Designing an antibody Fv against Collinsella HPr

The phosphocarrier protein HPr from Collinsella poses a problem of mixed chemistry. The site lies across helices and loops, with methionine and leucine side chains near serines, a histidine and an arginine. A binder has to cover the greasy atoms without stranding the polar ones, which give up water when they are buried.

The target sequence is: MYSKTTTIVNASGLHARPAAVFAKQAGAYESKVTIRNITKASSALDATSMLSIMMLAAKQGDEVEIAAEGADEEKAVDELVQLLEDGCGE

The starting Fv is: VH: QVQLVQSGPEVKKPGASVKVSCKASGYSITSLDLSWVRQAPGQGLEWLGWIARNGWSANYAQKFQGRVTMTTDTSTSTASMELRSLRSDDTAVYYCARDPVSVSSDDDEPEEDDYPPWGQGTLVTVSS VL: DIQMTQSPVSLSASVGDRVTITCRASQSIGNFLNWYQQKPGRAPKLLIYYAENLTTGGPSRFSGRGSETEFSLTISSLQPEDFATYYCQQLYYTPLTFGQGTKLEIK

Co-folded model of the target and the binder:
């Protein structure tokens, strides 16, 4: 298992558009990927589920943790953290 | 093809509770993200909330917060919506439906006739 | 909550007519909007997803346009089976609200 934390940069948080972008990329890895909202003390939810990401209620400035377990776990976490820091295309 | 089948109609008095159930044909309902939607007679559609697959989390419209509970039961492969403290303006047809947000993220193109599947609806009548 | 306002509330038209139904959002929602068709006594059925995408197997006379706050559903040549009530739904943020509906009637 490999994990990293990062801060949500999107002005409107992880609403539908960034959630969809993130979920789609999270589904492209062999590893099982989860995300949780540390700031709001959420459980870890399926990072490939757009619904689960929106339920995190992650707002700008919230700290989130991305975790993955599998053959490509380090690549998955590092790339998904970068995607969040880039604003998921926003 | 997946079909969602709901429990039968209910007649309730004000102050009572109702539980509407939903099952999927052909696979486990607990593997779906589900929305619940209602429609009062002659009125439009109203979203009540959603529940994530495997019952991980649920989110309810503010109007129903405190009165509604959405659950899944793995042992019976049944999703349920319970609405408490019923009032006459809760008279409506209640639908379970595959959540439209999850449909949009699953990559497959929806087919007009089957997707996202909605249950047949359950009429709940609240009257003295 | 994001309010979705449909116009007109009801519309009478003839077979063969071109009709347009609009949906306006109270804030920008990108393209996160679905259109549904509902016939009496039936559950709603998805017709258009993400503002402009017709469902696979859906009738080509239906098209969706729009983004941000203004959206439309157009039926290029009405058929008898198209007389129904149409709803838009925003998918941008919870609660996932619907428009109040547009009832499309013969004549």
């Amino acid at each position: 298992m490999y994990s990293k934390t990062t801060t949500i940069v999107n002005a409107s948080g992880l609403h539908a558009r960034p959630a969809a972008v993130f979920a789609k990329q999270a589904g492209a890895y062999e590893s099982k990927v989860t995300i949780r909202n540390i700031t709001k003390a959420s459980s870890a939810l399926d990072a490939t589920s757009m619904l689960s990401i929106m339920m995190l209620a992650a707002k700008q400035g919230d700290e989130v943790e991305i975790a993955a377990e599998g053959a490509d776990e380090e690549k998955a976490v590092d790339e998904l953290v970068q995607l969040l820091e880039d604003g998921c295309g926003e | 093809q997946v079909q969602l089948v709901q429990s039968g109609p209910e007649v309730k008095k004000p102050g009572a509770s109702v539980k509407v159930s939903c099952k999927a044909s052909g696979y486990s309902i607990t593997s779906l993200d589900l929305s619940w939607v209602r429609q009062a007679p002659g009125q439009g559609l109203e979203w009540l909330g959603w529940i994530a697959r495997n019952g991980w989390s649920a989110n309810y419209a503010q109007k129903f917060q405190g009165r509604v509970t959405m659950t899944t039961d793995t042992s019976t492969s049944t999703a349920s919506m319970e609405l408490r403290s019923l009032r006459s303006d809760d008279t409506a047809v209640y639908y379970c439906a595959r959540d439209p947000v999850s449909v949009s993220s699953d990559d497959d193109e929806p087919e007009e006739d089957d997707y996202p599947p909605w249950g047949q609806g359950t009429l709940v009548t609240v009257s003295s | 909550d994001i309010q979705m306002t449909q116009s007109p509330v009801s519309l009478s038209a003839s077979v063969g007519d071109r009709v347009t139904i609009t949906c306006r959002a109270s804030q920008s929602i990108g393209n996160f909007l679905n259109w549904y068709q509902q016939k009496p006594g039936r559950a709603p059925k998805l017709l258009i997803y993400y503002a402009e995408n017709l469902t696979t197997g859906g009738p080509s006379r239906f098209s969706g346009r729009g983004s941000e706050t203004e959206f439309s559903l157009t039926i290029s040549s009405l058929q008898p089976e198209d007389f129904a009530t149409y709803y838009c739904q925003q998918l941008y943020y919870t609660p996932l609200t619907f428009g109040q509906g547009t009832k499309l009637e013969i004549k």

All structures and binding effects here come from prediction, not from laboratory measurement. Numbering runs sequentially along each chain; binder residues carry VH or VL, and all others belong to HPr. Each round edits the best design so far, the parent, beginning with an Fv that the prediction cannot place reliably on the target.

1. The edits are VH A52F in CDR-H2 and VH V101W in CDR-H3, and computed binding goes down. Both add aromatic bulk, which can pay off where there is a hollow to fill. Neither the parent nor the variant settles into a dependable pose, however, so there are no contacts to explain the drop. The starting design remains the parent.

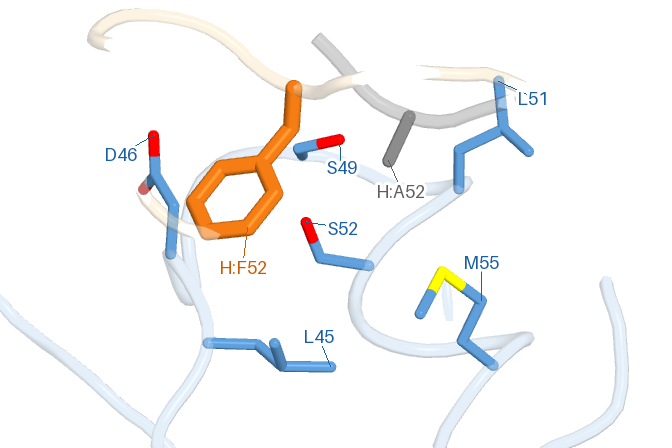
VH A52F is shown with HPr L45, L51, S52 and M55, with the old side chain gray, the new one orange and target residues blue, as in all the close-ups. Each close-up shows one of several predicted models, with close polar atoms joined by dashes; the text follows the consensus of the predictions, so the two can differ.

2. With VL G30D in CDR-L1 and VL Y92S in CDR-L3, the design scores far above the parent, and a defined interface appears. VL D30 lies against HPr R17 and forms a salt bridge with it, while the backbone of VL S92 hydrogen-bonds to the backbone of A16. A carboxylate is a natural partner for arginine, and the smaller serine may let the two main chains approach. The edits arrive together, so neither can claim the gain alone. Both are carried forward.

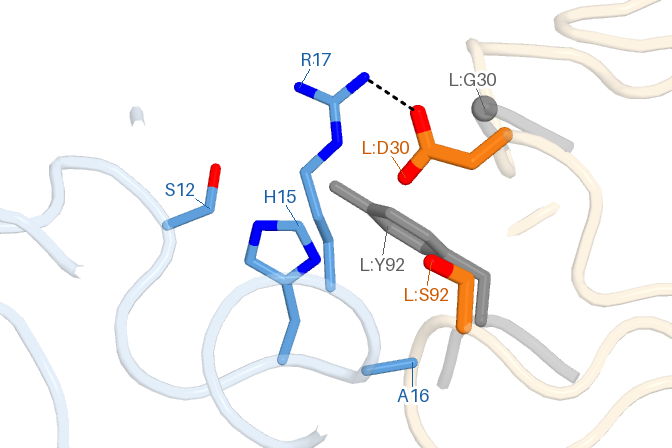
VL Y92S and VL G30D are shown with HPr S12, H15, A16 and R17.

3. VH S57E in CDR-H2 and VH D99E in CDR-H3 give a design that is inferior by the score. VH S57 only grazes HPr M55, whereas the glutamate rests on L45; VH 99 meets L51 with either acid. Elsewhere, VH D33 gains a hydrogen bond to S49, but VH V101 loses its contact with L51. A charge against a leucine and the lost nonpolar packing could both contribute. The parent stands.

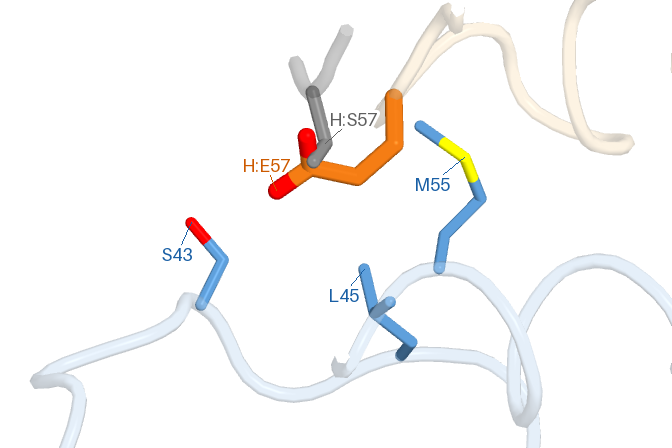
VH S57E is shown with HPr S43, L45 and M55.

4. VH V101W is paired with VL Y93N in CDR-L3, and computed binding falls a long way. VH V101 sits against HPr M50, L51 and M54, while the tryptophan meets A16 and M50 in a shifted pose. VL Y93 covers S12 and H15, but the asparagine merely brushes M54. VH D99 also leaves L51 and VL F32 leaves M50. New contacts, from VH D33 to S49 and VH W56 to D46, evidently do not compensate. The indole may be too large for its place, though the missing tyrosine could matter as much. Neither edit is kept.

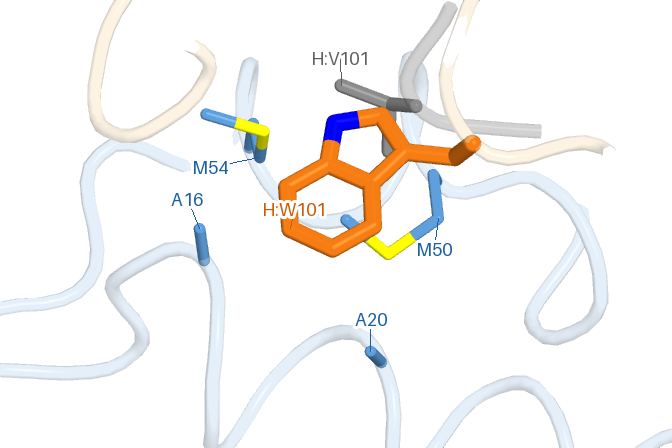
VH V101W is shown with HPr A16, A20, M50 and M54, with the old binder laid onto the new pose.

5. The combination of VH S57T, VL S92E and VL Y93F scores below the parent. VH T57 makes firmer contact with HPr M55 than the serine does. VL E92 keeps the backbone bond to A16, packs against A16 and R17, and adds hydrogen bonds to H15 and the R17 backbone. VL F93 retains H15 but lets go of S12. The contacts look richer overall and do not readily explain the loss; the tyrosine hydroxyl or the cost of desolvating a glutamate might. The parent is unchanged.

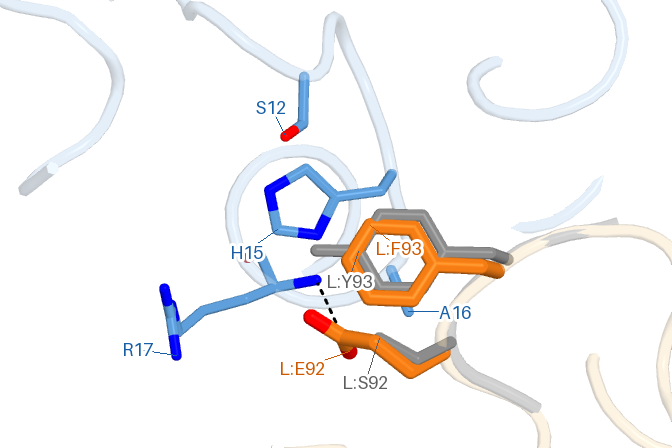
VL S92E and VL Y93F are shown with HPr S12, H15, A16 and R17.

6. Next come VH W56Y in CDR-H2 and VL Y93T, and the result is far inferior by the score. VH 56 is peripheral either way: tryptophan skims HPr L45, and tyrosine skims S43 and L45. The clearer change is at VL 93, where packing on S12 and H15 gives way to glancing contact with H15 and M54. Threonine is probably too short to cover that loop as a ring does. Both edits are dropped.

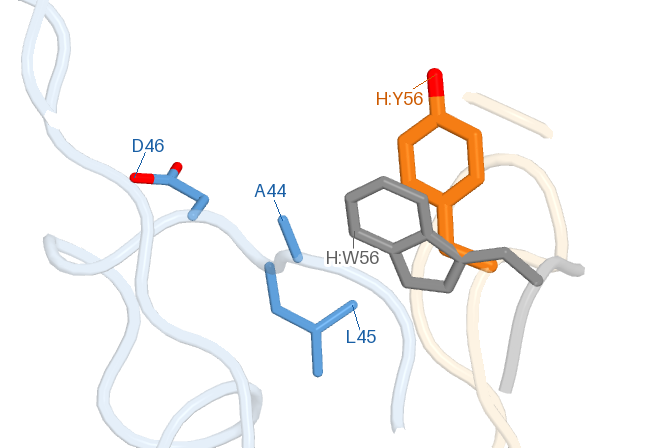
VH W56Y is shown with HPr A44, L45 and D46.

7. Under VH S57D, VL D30V and VL Y93T, computed binding goes down sharply, and the Fv can no longer be placed with confidence. Valine cannot replace the salt bridge from VL D30 to HPr R17, threonine removes the ring from S12 and H15, and aspartate puts a charge where VH S57 grazes M55. Any of these could hurt, and the round does not separate them. The parent stays.

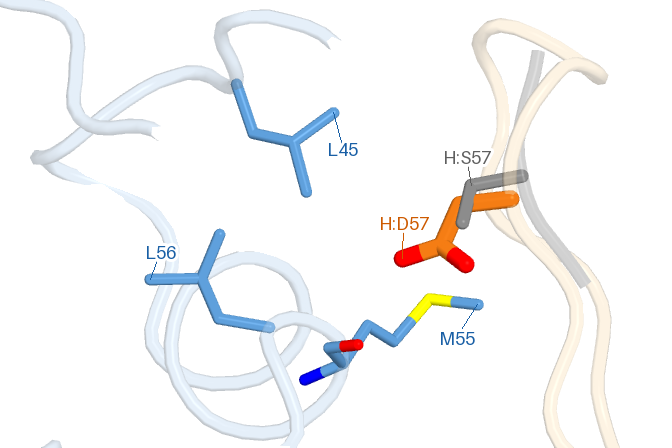
VH S57D is shown with HPr L45, M55 and L56, with the variant laid onto the parent's pose.

8. VH I51P and VH S57G in CDR-H2, with VH S105G in CDR-H3, score far below the parent. No reliable pose survives, although the old residues have only marginal contacts, VH I51 and VH S57 with HPr M55 and VH S105 with M50. That suggests a problem within the antibody itself: proline restricts the backbone and removes an amide hydrogen, while glycines loosen loops. None is carried forward.

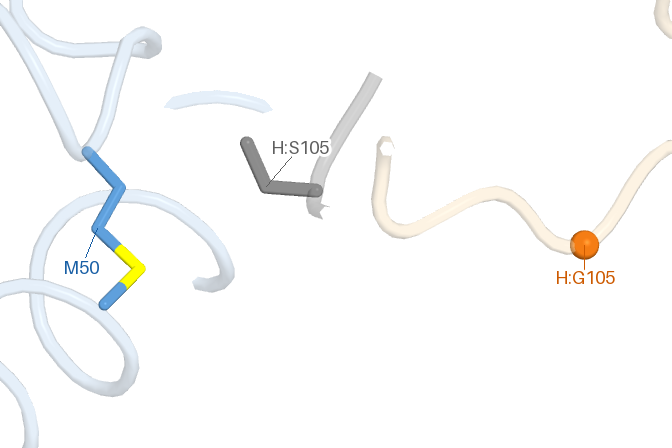
VH S105G is shown with HPr M50, with the variant laid onto the parent's pose.

9. The edits are VH S57L and VH D99E, and computed binding declines. The leucine turns a light touch on HPr M55 into packing on M55 and L56, and VH E99 stays on L51. VH W56 picks up S43 and VL F32 picks up A20, but VH D33 loses L51 and VH V101 loses both M50 and L51. As in round 3, VH D99E coincides with VH V101 leaving L51, so the longer acid may disturb its neighbour, though it is never tested alone. The parent is retained.

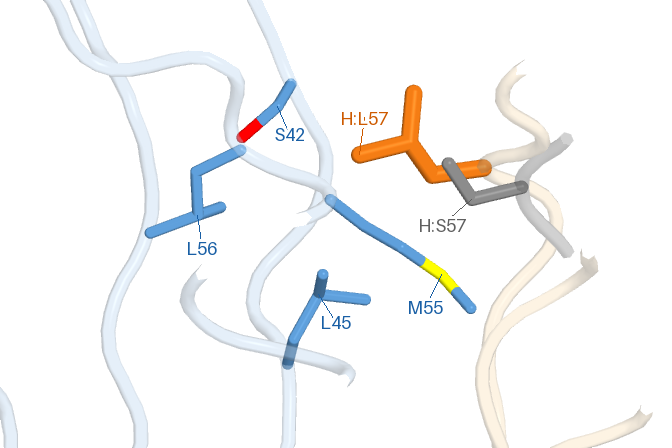
VH S57L is shown with HPr S42, L45, M55 and L56.

10. VL D30H, VL S92W and VL Y93S leave the design far inferior by the score, with no trustworthy pose. In the parent these positions supply the salt bridge to HPr R17, the backbone bond to A16 and the cover for S12 and H15. Histidine lacks the negative charge, tryptophan may crowd the backbone pairing, and serine has little reach. Their shares of the loss are unknown, and all are discarded.

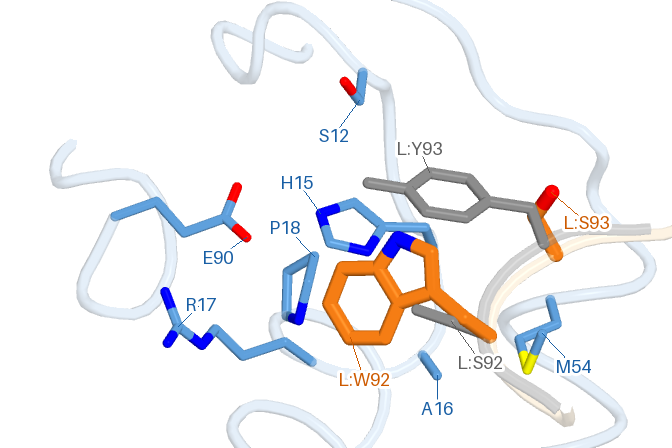
VL S92W and VL Y93S are shown with HPr S12, H15, A16 and R17, with the variant laid onto the parent's pose.

11. A design carrying VH W56L, VH D106Y in CDR-H3 and VL Y93S scores below the parent. VH 56 trades a faint contact with HPr L45 for one with S43, and VH 106 has no consistent partner before or after. VL S93 gives up the packing on S12 and H15 and only brushes H15 and M54. The lost ring is again a plausible cause, although the contacts do not say why this drop is milder than in round 6. The parent holds.

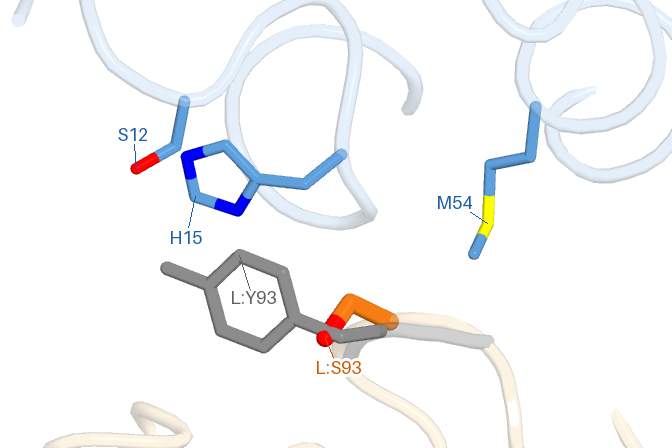
VL Y93S is shown with HPr S12, H15 and M54.

12. With VH W50L, VH A52L and VH S57H, all in CDR-H2, computed binding goes up. VH L50 keeps the tryptophan's contacts with HPr L51 and M55 but gives up M54. VH A52 reaches only M55, whereas the leucine fits against L45, L51, S52 and M55. VH H57 exchanges the serine's slight contact with M55 for packing on L45 and a hydrogen bond to S43. Moving bulk from VH 50 to VH 52 plausibly suits this hydrophobic patch, but the gain belongs to the set. All three enter the new parent.

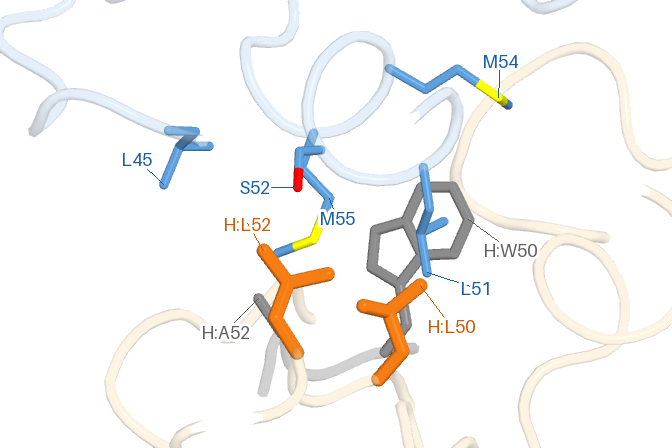
VH A52L and VH W50L are shown with HPr L45, L51, S52, M54 and M55.

13. VH D33E in CDR-H1 and VH V101L prove inferior by the score. VH E33 keeps the aspartate's contact with HPr L51 and adds a hydrogen bond to S49. VH L101 keeps the valine's M50 and L51 and adds M54. These contacts do not account for the decline, though longer side chains do lose more freedom on binding. The round 12 design remains the parent.

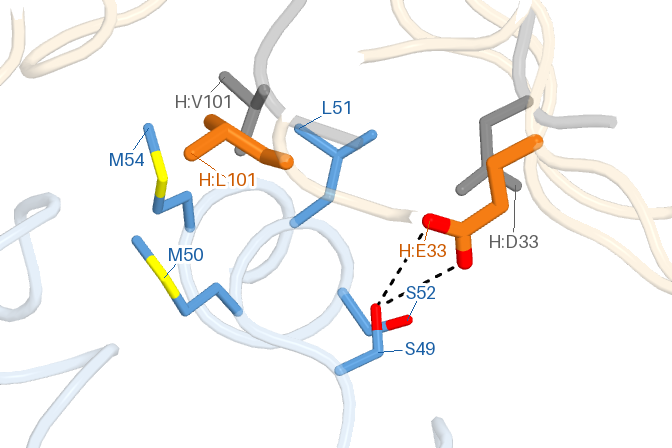
VH V101L and VH D33E are shown with HPr S49, M50, L51, S52 and M54.

14. VH L50Y together with VL D30N sends computed binding steeply down, and the pose becomes uncertain. VH L50 lies on HPr L51 and M55, where a tyrosine brings a rigid ring and a hydroxyl. Tryptophan is tolerated there in earlier parents, so size alone is a weak explanation, although VH 52 is now larger. Asparagine keeps the shape of VL D30 but lacks the charge that pairs with R17, and its loss fits rounds 7 and 10. Neither edit is adopted.

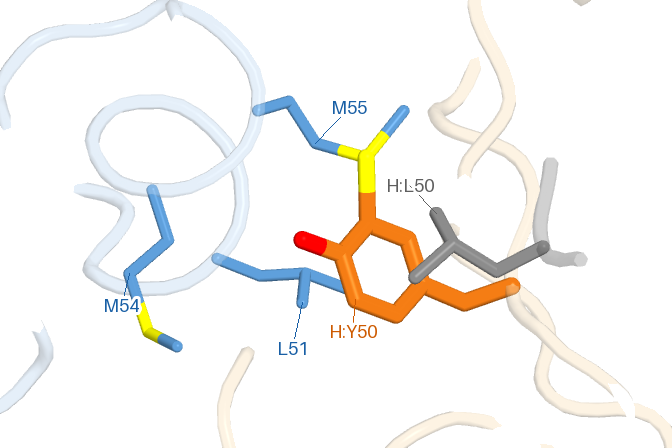
VH L50Y is shown with HPr L51, M54 and M55.

15. VL L91M and VL T94I, both in CDR-L3, yield a design that is superior by the score. VL 91 makes only light contact with HPr A16 and M54 as either residue. VL T94 just reaches M54, whereas isoleucine packs against M54 and M55, and VH V101 regains M54 as well. Replacing a hydroxyl with hydrocarbon beside two methionines is the likelier source of the gain, though the edits are not separated. Both are kept.

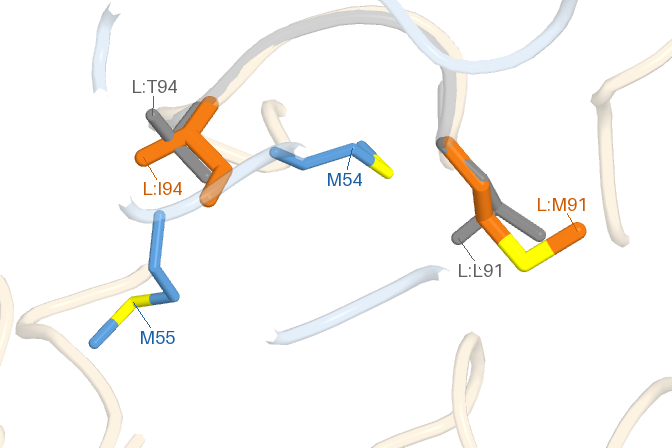
VL T94I and VL L91M are shown with HPr M54 and M55.

The round 15 design is the best of the run, with a confidently modelled interface and computed binding far above the start. It carries VH W50L, A52L and S57H, and VL G30D, L91M, Y92S and T94I.

Its sequence is: VH: QVQLVQSGPEVKKPGASVKVSCKASGYSITSLDLSWVRQAPGQGLEWLGLILRNGWHANYAQKFQGRVTMTTDTSTSTASMELRSLRSDDTAVYYCARDPVSVSSDDDEPEEDDYPPWGQGTLVTVSS VL: DIQMTQSPVSLSASVGDRVTITCRASQSIDNFLNWYQQKPGRAPKLLIYYAENLTTGGPSRFSGRGSETEFSLTISSLQPEDFATYYCQQMSYIPLTFGQGTKLEIK

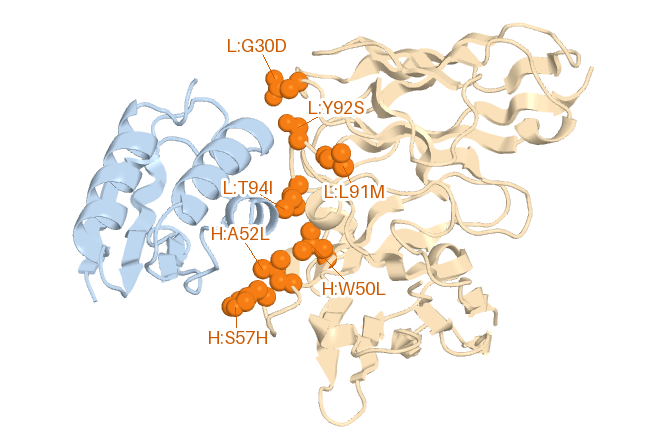
The whole final complex is shown with HPr pale blue, the Fv pale orange and the side chains that differ from the start as orange spheres.

The predictions favor a binder that serves two patches. At HPr S12, H15, A16 and R17, they favor aspartate at VL 30 for the salt bridge, tyrosine at VL 93 over S12 and H15, and a small serine at VL 92, which in the final model hydrogen-bonds to H15 as well as to the A16 backbone. VL F32 links the patches by contacting A16, R17 and M50.

Over HPr L45, M50, L51, M54 and M55, they favor aliphatic side chains of moderate size: leucines at VH 50 and VH 52, valine at VH 101 and isoleucine at VL 94. Around these, VH H57 rests on L45, VH N59 on M55, and VH D33 and VH D99 on L51.

The models disfavor removing the charge at VL 30, replacing the tyrosine at VL 93, enlarging VH 101, lengthening the acids at VH 33 and VH 99, and putting an acid at VH 57 or proline and glycine into the heavy-chain loops. Each of these appears only alongside other edits, so the warnings rest on inference. Added contacts alone are a poor guide, since several variants gain them and still lose computed binding.